The starting design was an antibody Fv modelled against a peptidase propeptide and YPEB domain-containing protein from Alphaproteobacteria. Its heavy chain (HC) lay across the target's strands, with the light chain (LC) gripping alongside. Nothing was measured: every structure and outcome here came from computational prediction.

Target sequence: MTKDAPGIERAGPDFSVDAGLLADSFGITQAQVQQEMRAGGITSRCEAGVDEDAGRWRLTFHRGERAVRFIVDDAGQVLTRVSFPIRTA

Starting design: VH: QVQLVQSGAEVKKPGSSVKVSCKASGYTFSTHDINWVRQAPGQGLEYLGIILPFLGSTNYNEKFKGRVTITADKSTSTAYMELSSLRSEDTAVYYCARDNNELDDDRDGIDVWGQGTMVTVSS VL: DVVMTQSPLSLPVTLGQPASISCRSSQSLVDSDGNTYLYWFQQRPGQSPRRLIYQASNRASGVPDRFSGSGSGTDFTLKISRVEAEDVGVYYCMQRDISPATFGQGTKLEIK

Predicted complex (target, then binder):
């Protein structure tokens, strides 16, 4: 992530996620992301790291049978994307 | 630089359990997935499961669910795979393998494998 | 589970000649994100597997350019333009789009 175009930012106790990042992740348009977030078609979960991972967070976004997960720091800088195969046949 | 070093070979009796270790170095252990894969002698590769050490979340191949347990110790950067109720068919080389989870890197998927641990189950 | 079927299972090749290995999946591997989570690994005799190709067509770092991957949907191919002695081993395709990840049976490449 560049310092001038963050995909995720800290927003109080939570994080704000750029529609572009989710659009790329789900293979849809930014307008679709925004629409589905408002309608509840894309949901999110935020989990704090513990011990050695204090100051890091796991963010999970669900859309249908697909989920995308990121590990971020306190500022929201994305450190990794979790690779778990999460789509079922 | 990235390295996965596994524990040594084991000879086990049917009905017992084995726990294979996989010590990681050269990267941030907690933020990269570790996969476990096995290979019976003269046979192909078979997927067992995966762990993200960050919160210890796992996903198992349903074929092995109930017999396989994958764990991670973040303080020692070591992943473990335990297989219980061993049978002769479980004789195999067991590998741990890291995923490349870096977002700023076009290289995804399994990128580094451990040296393998031979587990022999014989009566 | 997604079944990955490789062909041929045994591939004797004359040194310096091309080789081609087929991998077919029982289900389409194009994810909703537009990526194809299909990988090729090489396992030389007595060694751990190593990554050759990621996402169907991308050569991993350190892999000679005589290796190439292609295909989409259900049909994938690994090609070696000129087989060298060091290429002896077993080649596996793997999918990681649909849980659980699954491997093809392997193709044993031999110099005849």

Residues are numbered sequentially along each chain; antibody residues carry HC or LC, and all others belong to the target. In CDR-H2, HC F54 nestled among G49, D53, R56, W57, R58 and I71, while HC L55 rested against E47 and R58. HC N101 in CDR-H3 paired its backbone with that of R81, and framework residue HC K74 formed a salt bridge with D53. LC D31 and LC D33 both paired with R66, and LC I98 leaned on R87. Each design was built from the best one so far, the incumbent, and compared with it.

The first design, LC D31Q, was predicted to be a worse binder. The CDR-L1 aspartate had lain against R66 and formed a salt bridge with it. Glutamine can make hydrogen bonds but has no charge, so a weaker pull on R66 was a plausible cause, although the variant could not be placed reliably on the target.

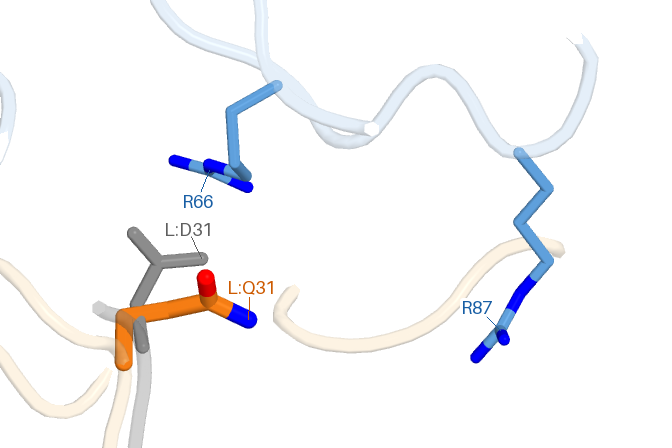
LC D31Q near target R66 and R87, with the old side chain gray, the new one orange and target residues blue. Throughout, dashed lines are the polar contacts of just the one model drawn; the discussion ignores those that don't recur across predictions.

The HC D33I/F54N variant was predicted to associate far less readily than the incumbent. Its pose was uncertain. HC D33 had only grazed V82 and F84, whereas the HC F54 ring had packed extensively. Replacing that ring with a small polar amide seemed the likelier culprit, but the paired mutations could not be judged separately.

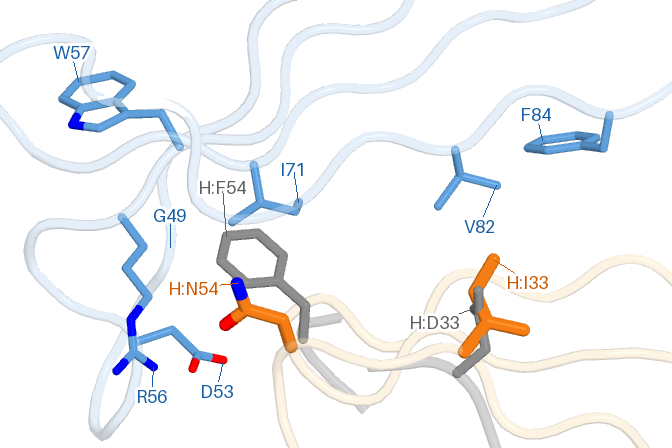
HC D33I/F54N with target G49, D53, R56, W57, I71, V82 and F84.

HC L52D/L55F was a setback for modelled binding. HC L52 had brushed R58 and I71, and HC L55 had fitted against E47 and R58. An acid near an arginine looks reasonable, but here it arrived together with a bulky ring in the same loop, and no dependable pose showed which was responsible.

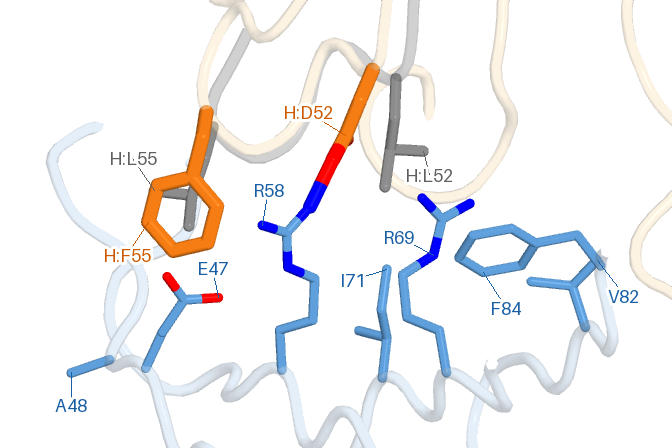
HC L52D/L55F with target residues including E47, R58, R69 and I71.

Relative to the incumbent, HC L55Y sharply lowered predicted affinity. This single mutation replaced the leucine lying against E47 and R58 with a larger, more rigid aromatic. The site may accommodate a compact aliphatic group better than a ring, though without a trustworthy pose that remained an inference.

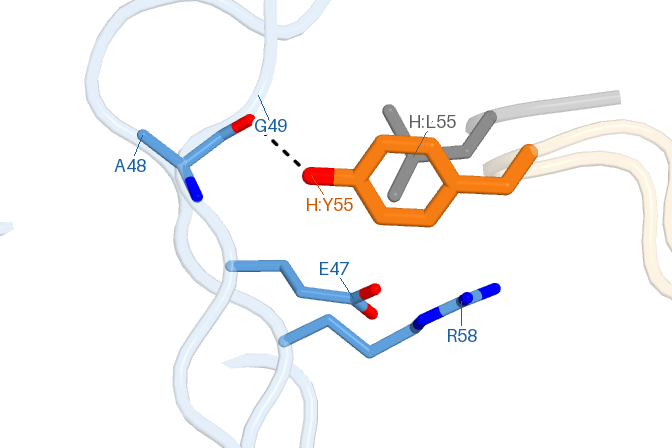
HC L55Y beside target E47, A48, G49 and R58.

For LC Q27Y/D33K, the computed verdict was a severely impaired binder. LC Q27 had made no lasting contact, while LC D33 had touched F26 and paired with R66. The model settled on no clear arrangement, but a lysine facing an arginine would be expected to turn attraction into repulsion. A contribution from the tyrosine could not be excluded.

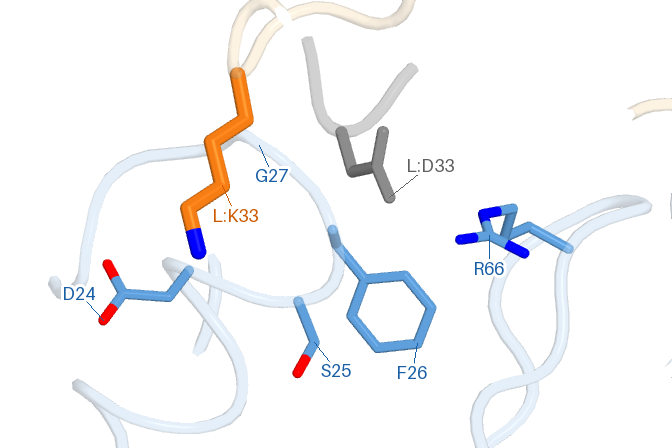
LC D33K, laid onto the earlier design's pose, near target F26 and R66.

HC L52E/LC I98Y gave a far better binder in the prediction. Where the leucine had only skimmed the target, HC E52 lay along R58 and R69 and formed salt bridges with both. LC Y98 kept the contact with R87 and spread onto T88 and A89. Elsewhere, HC D33 gained a salt bridge to R69, LC Y37 met R66, and LC D97 made a backbone hydrogen bond to R87. Both charge pairing and broader packing plausibly helped, in unknown shares. This design became the incumbent.

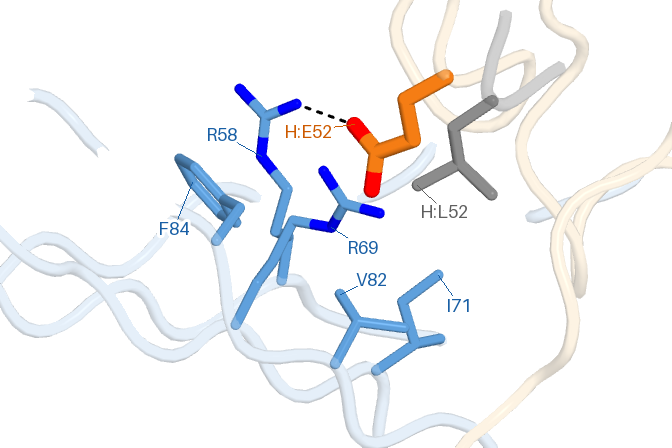
HC L52E among target R58, R69, I71, V82 and F84.

With HC F54S/LC S99T, the antibody was expected to associate much less readily than the new incumbent. Serine is too small to fill the space the phenylalanine had occupied among G49, W57, I71 and their neighbours. LC S99 had shared a backbone hydrogen bond with R87, which a branched threonine might disturb. No reliable pose emerged to distinguish these explanations.

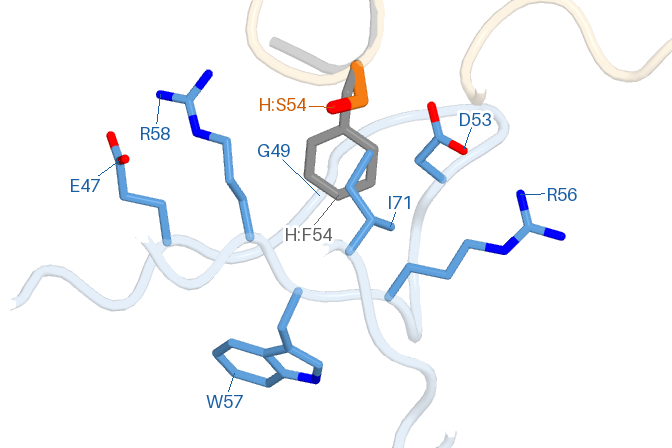
HC F54S, superimposed on the earlier design's pose, with target G49, D53, W57, R58 and I71.

LC D97E was roughly neutral for predicted binding. The aspartate had made a salt bridge and a backbone hydrogen bond to R87. Glutamate gave up the hydrogen bond but lay against R87 and bridged to both it and R66, while LC D31 lost its own salt bridge to R87. Gains and losses apparently cancelled, and the mutation was not kept.

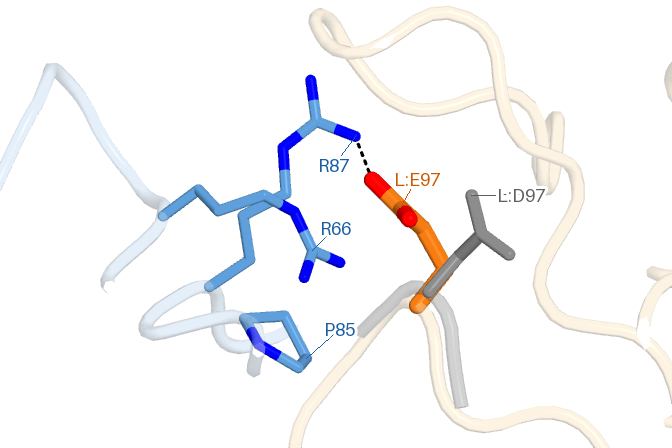
LC D97E beside target R66, P85 and R87.

HC F54S/LC Y98I dropped computed affinity far below the incumbent's. Two aromatic side chains disappeared at once: the CDR-H2 ring seated against the strands, and the CDR-L3 ring covering R87, T88 and A89. Lost packing at either site could have contributed, and the variant's placement was unresolved.

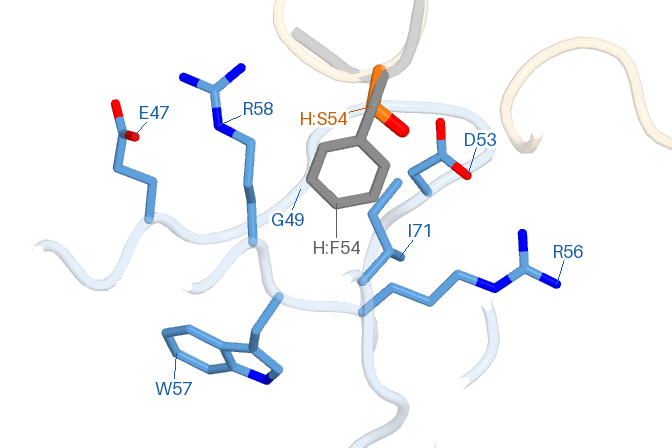
HC F54S, overlaid on the earlier design's pose, near target G49, R56, W57, R58 and I71.

HC S57D/L103I was an improvement in modelled binding. HC D57 turned a hydrogen bond with R58 into a salt bridge, placing another carboxylate by the arginine already held by HC E52. HC I103 touched L79 and T80, whereas the leucine had also reached V78 and R81. The added charge offered the readier explanation, but neither mutation was tried alone. Both were carried forward.

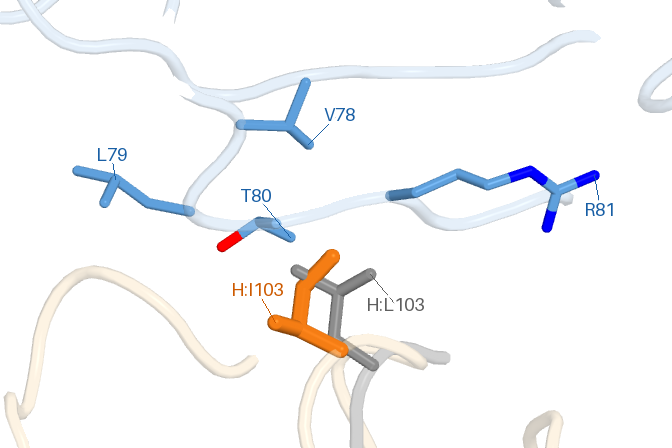
HC L103I alongside target V78, L79, T80 and R81.

LC S99N was judged an improved binder by the model. In the incumbent, the serine had only loosely approached P85, R87, T88 and A89. Asparagine hydrogen-bonded to the backbone of P85, and its own backbone paired with that of R87. The longer amide side chain probably helped fasten CDR-L3 to the target's C-terminal stretch, and this design took over as incumbent.

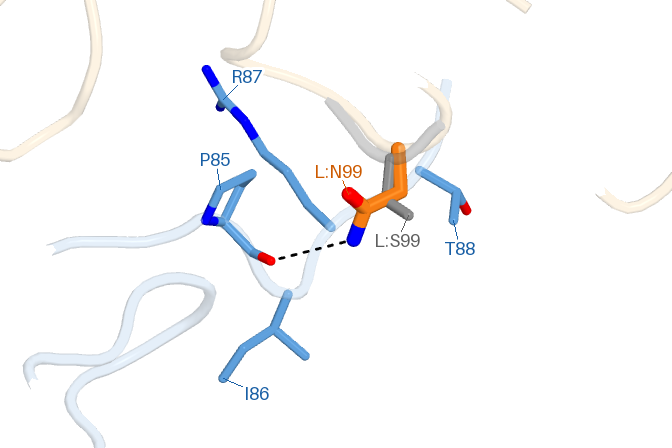
LC S99N next to target P85, I86, R87 and T88.

HC L55Q/LC Y37Q made a much worse binder in the calculation. HC Q55 still lay against R58 but no longer against E47, and LC Q37 scarcely reached R66, which the tyrosine had supported. HC T31 gained contact with I71, but the backbone hydrogen bond from HC S75 to target E52 and the salt bridge from LC D31 to R87 were lost. Flexible polar amides seemed poor substitutes for the packing surfaces at one or both sites.

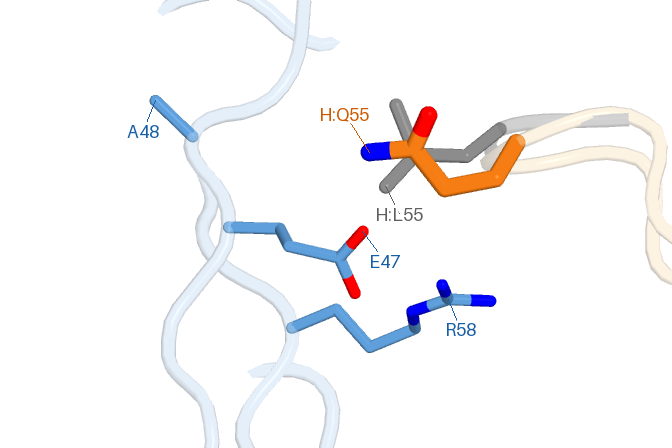
HC L55Q with target E47, A48 and R58.

The LC D97R variant was predicted to associate about as readily as the incumbent. The aspartate had formed salt bridges with R66 and R87, whereas arginine merely brushed P85 and R87. LC D31 also lost its bridge to R87, and LC Y98 its contact with T88. These contacts did not explain why a charge reversal was tolerated. The incumbent stayed.

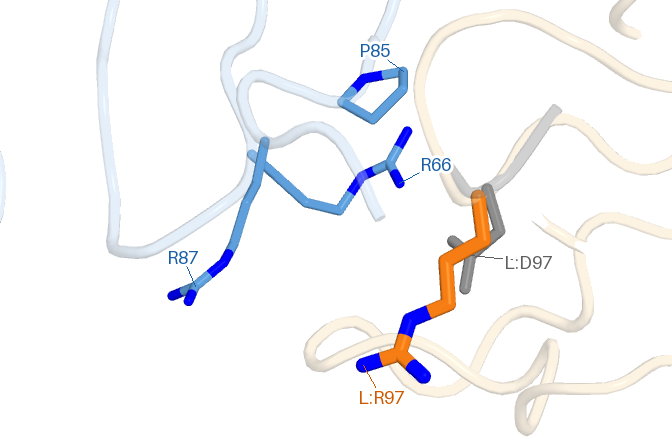
LC D97R near target R66, P85 and R87.

HC I103M/LC S32W held predicted affinity near the incumbent's level. Methionine kept the isoleucine's contact with V78 and exchanged T80 for R81. Tryptophan settled against R66, where serine had only grazed F26 and R63. HC T31 picked up I71, and LC D31 lost its bridge to R87. The extra bulk brought no apparent net benefit, and neither mutation was retained.

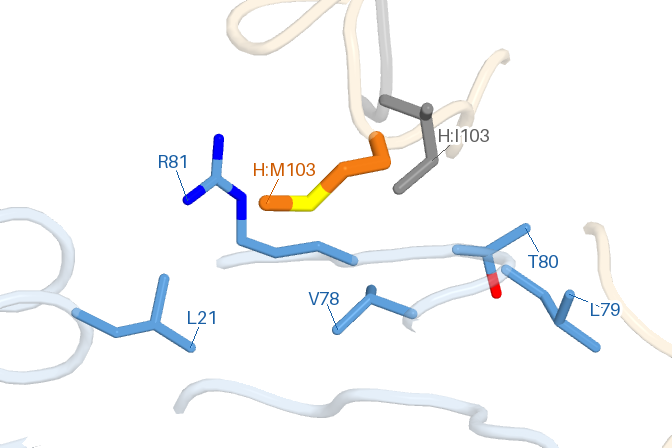
HC I103M among target L21, V78, L79, T80 and R81.

The prediction for HC F54Y was a greatly impaired binder. Tyrosine kept the phenylalanine's packing partners and even added hydrogen bonds to the backbones of G49, R56 and W57, while HC K74 lost its hydrogen bond to the V50 backbone. Burying a hydroxyl means stripping it of water and finding room for it, and in a snug site those costs may have outweighed the new bonds.

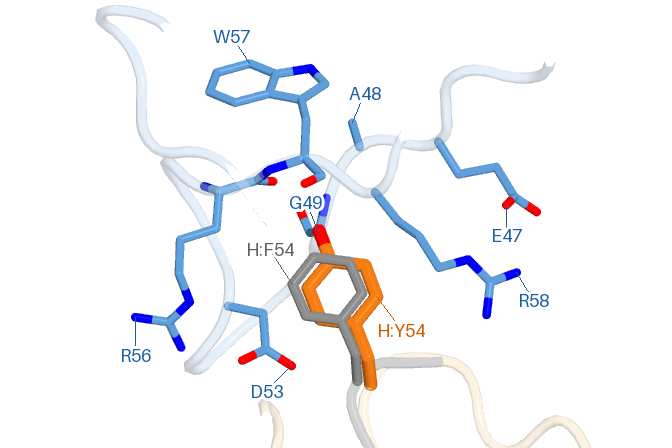
HC F54Y with target residues including G49, D53, R56, W57 and R58.

HC E52D was a step backward in computed binding. Aspartate preserved the salt bridges to R58 and R69 but lost the glutamate's packing against them. Since the two acids differ by one methylene group, the comparison suggested that reach and side-chain contact mattered here in addition to charge.

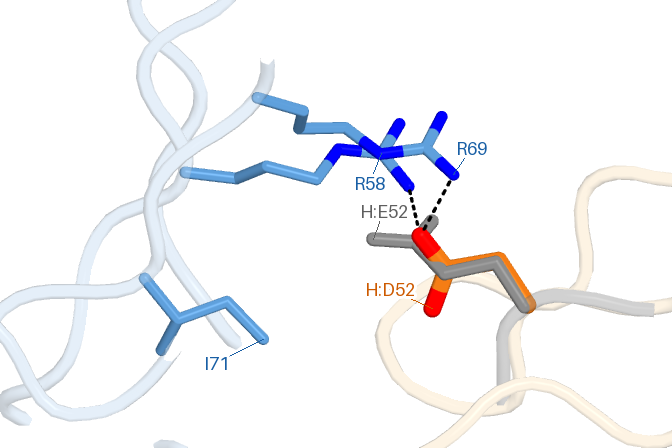
HC E52D beside target R58, R69 and I71.

HC F54S/L55F was expected to bind far less readily than the incumbent. HC S54 retained only a faint contact with D53, while HC F55 spread beyond E47 and R58 onto A48 and G49. HC E52 lost its salt bridge to R69, and HC K74 its hydrogen bond to V50. A ring placed one position along apparently could not stand in for the original.

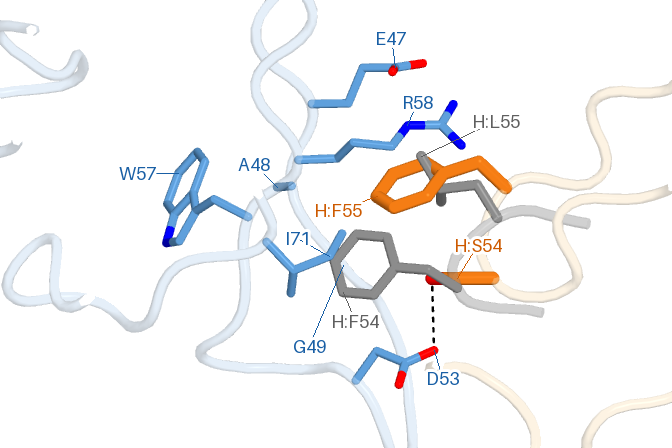
HC F54S/L55F with target E47, A48, G49, D53, W57, R58 and I71.

The best design overall carried HC L52E/S57D/L103I and LC I98Y/S99N. Its interface was modelled with confidence, and it was predicted to bind far better than the start.

Final design: VH: QVQLVQSGAEVKKPGSSVKVSCKASGYTFSTHDINWVRQAPGQGLEYLGIIEPFLGDTNYNEKFKGRVTITADKSTSTAYMELSSLRSEDTAVYYCARDNNEIDDDRDGIDVWGQGTMVTVSS VL: DVVMTQSPLSLPVTLGQPASISCRSSQSLVDSDGNTYLYWFQQRPGQSPRRLIYQASNRASGVPDRFSGSGSGTDFTLKISRVEAEDVGVYYCMQRDYNPATFGQGTKLEIK

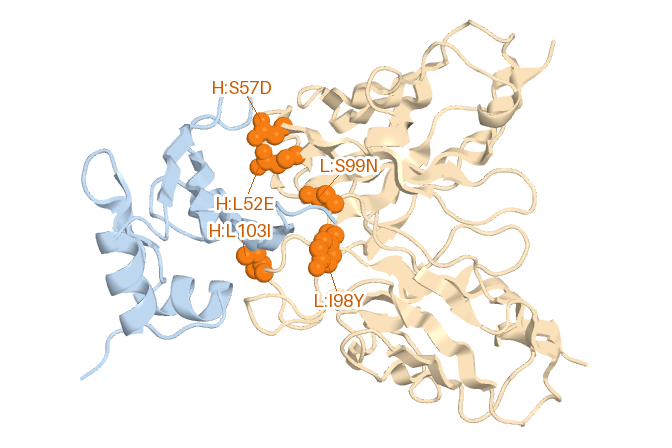
The whole final complex, with the target pale blue, the antibody pale orange and side chains that differ from the start as orange spheres.

The predictions favored a nonpolar anchor in CDR-H2, with acids placed to meet the target's arginines. The anchor was phenylalanine at HC 54, supported by leucine at HC 55. Every design that altered either fared worse, and tyrosine alone was very costly at both. Facing R58 and R69, glutamate was preferred to the shorter aspartate at HC 52, accompanied by aspartates at HC 33 and HC 57, although the latter was only assessed together with isoleucine at HC 103.

On the light chain, the predictions favored keeping the aspartates at LC 31 and LC 33 and the tyrosine at LC 37 around R66, with the clearest evidence for LC 31. Along the target's C-terminal stretch they favored asparagine at LC 99 for backbone hydrogen bonding and, on evidence from paired mutations, tyrosine at LC 98 for packing. LC 97 tolerated either charge, and LC 32 and HC 103 appeared permissive. The changes to avoid were shrinking the anchor or making it polar, and neutralizing or reversing the CDR-L1 acids that faced R66.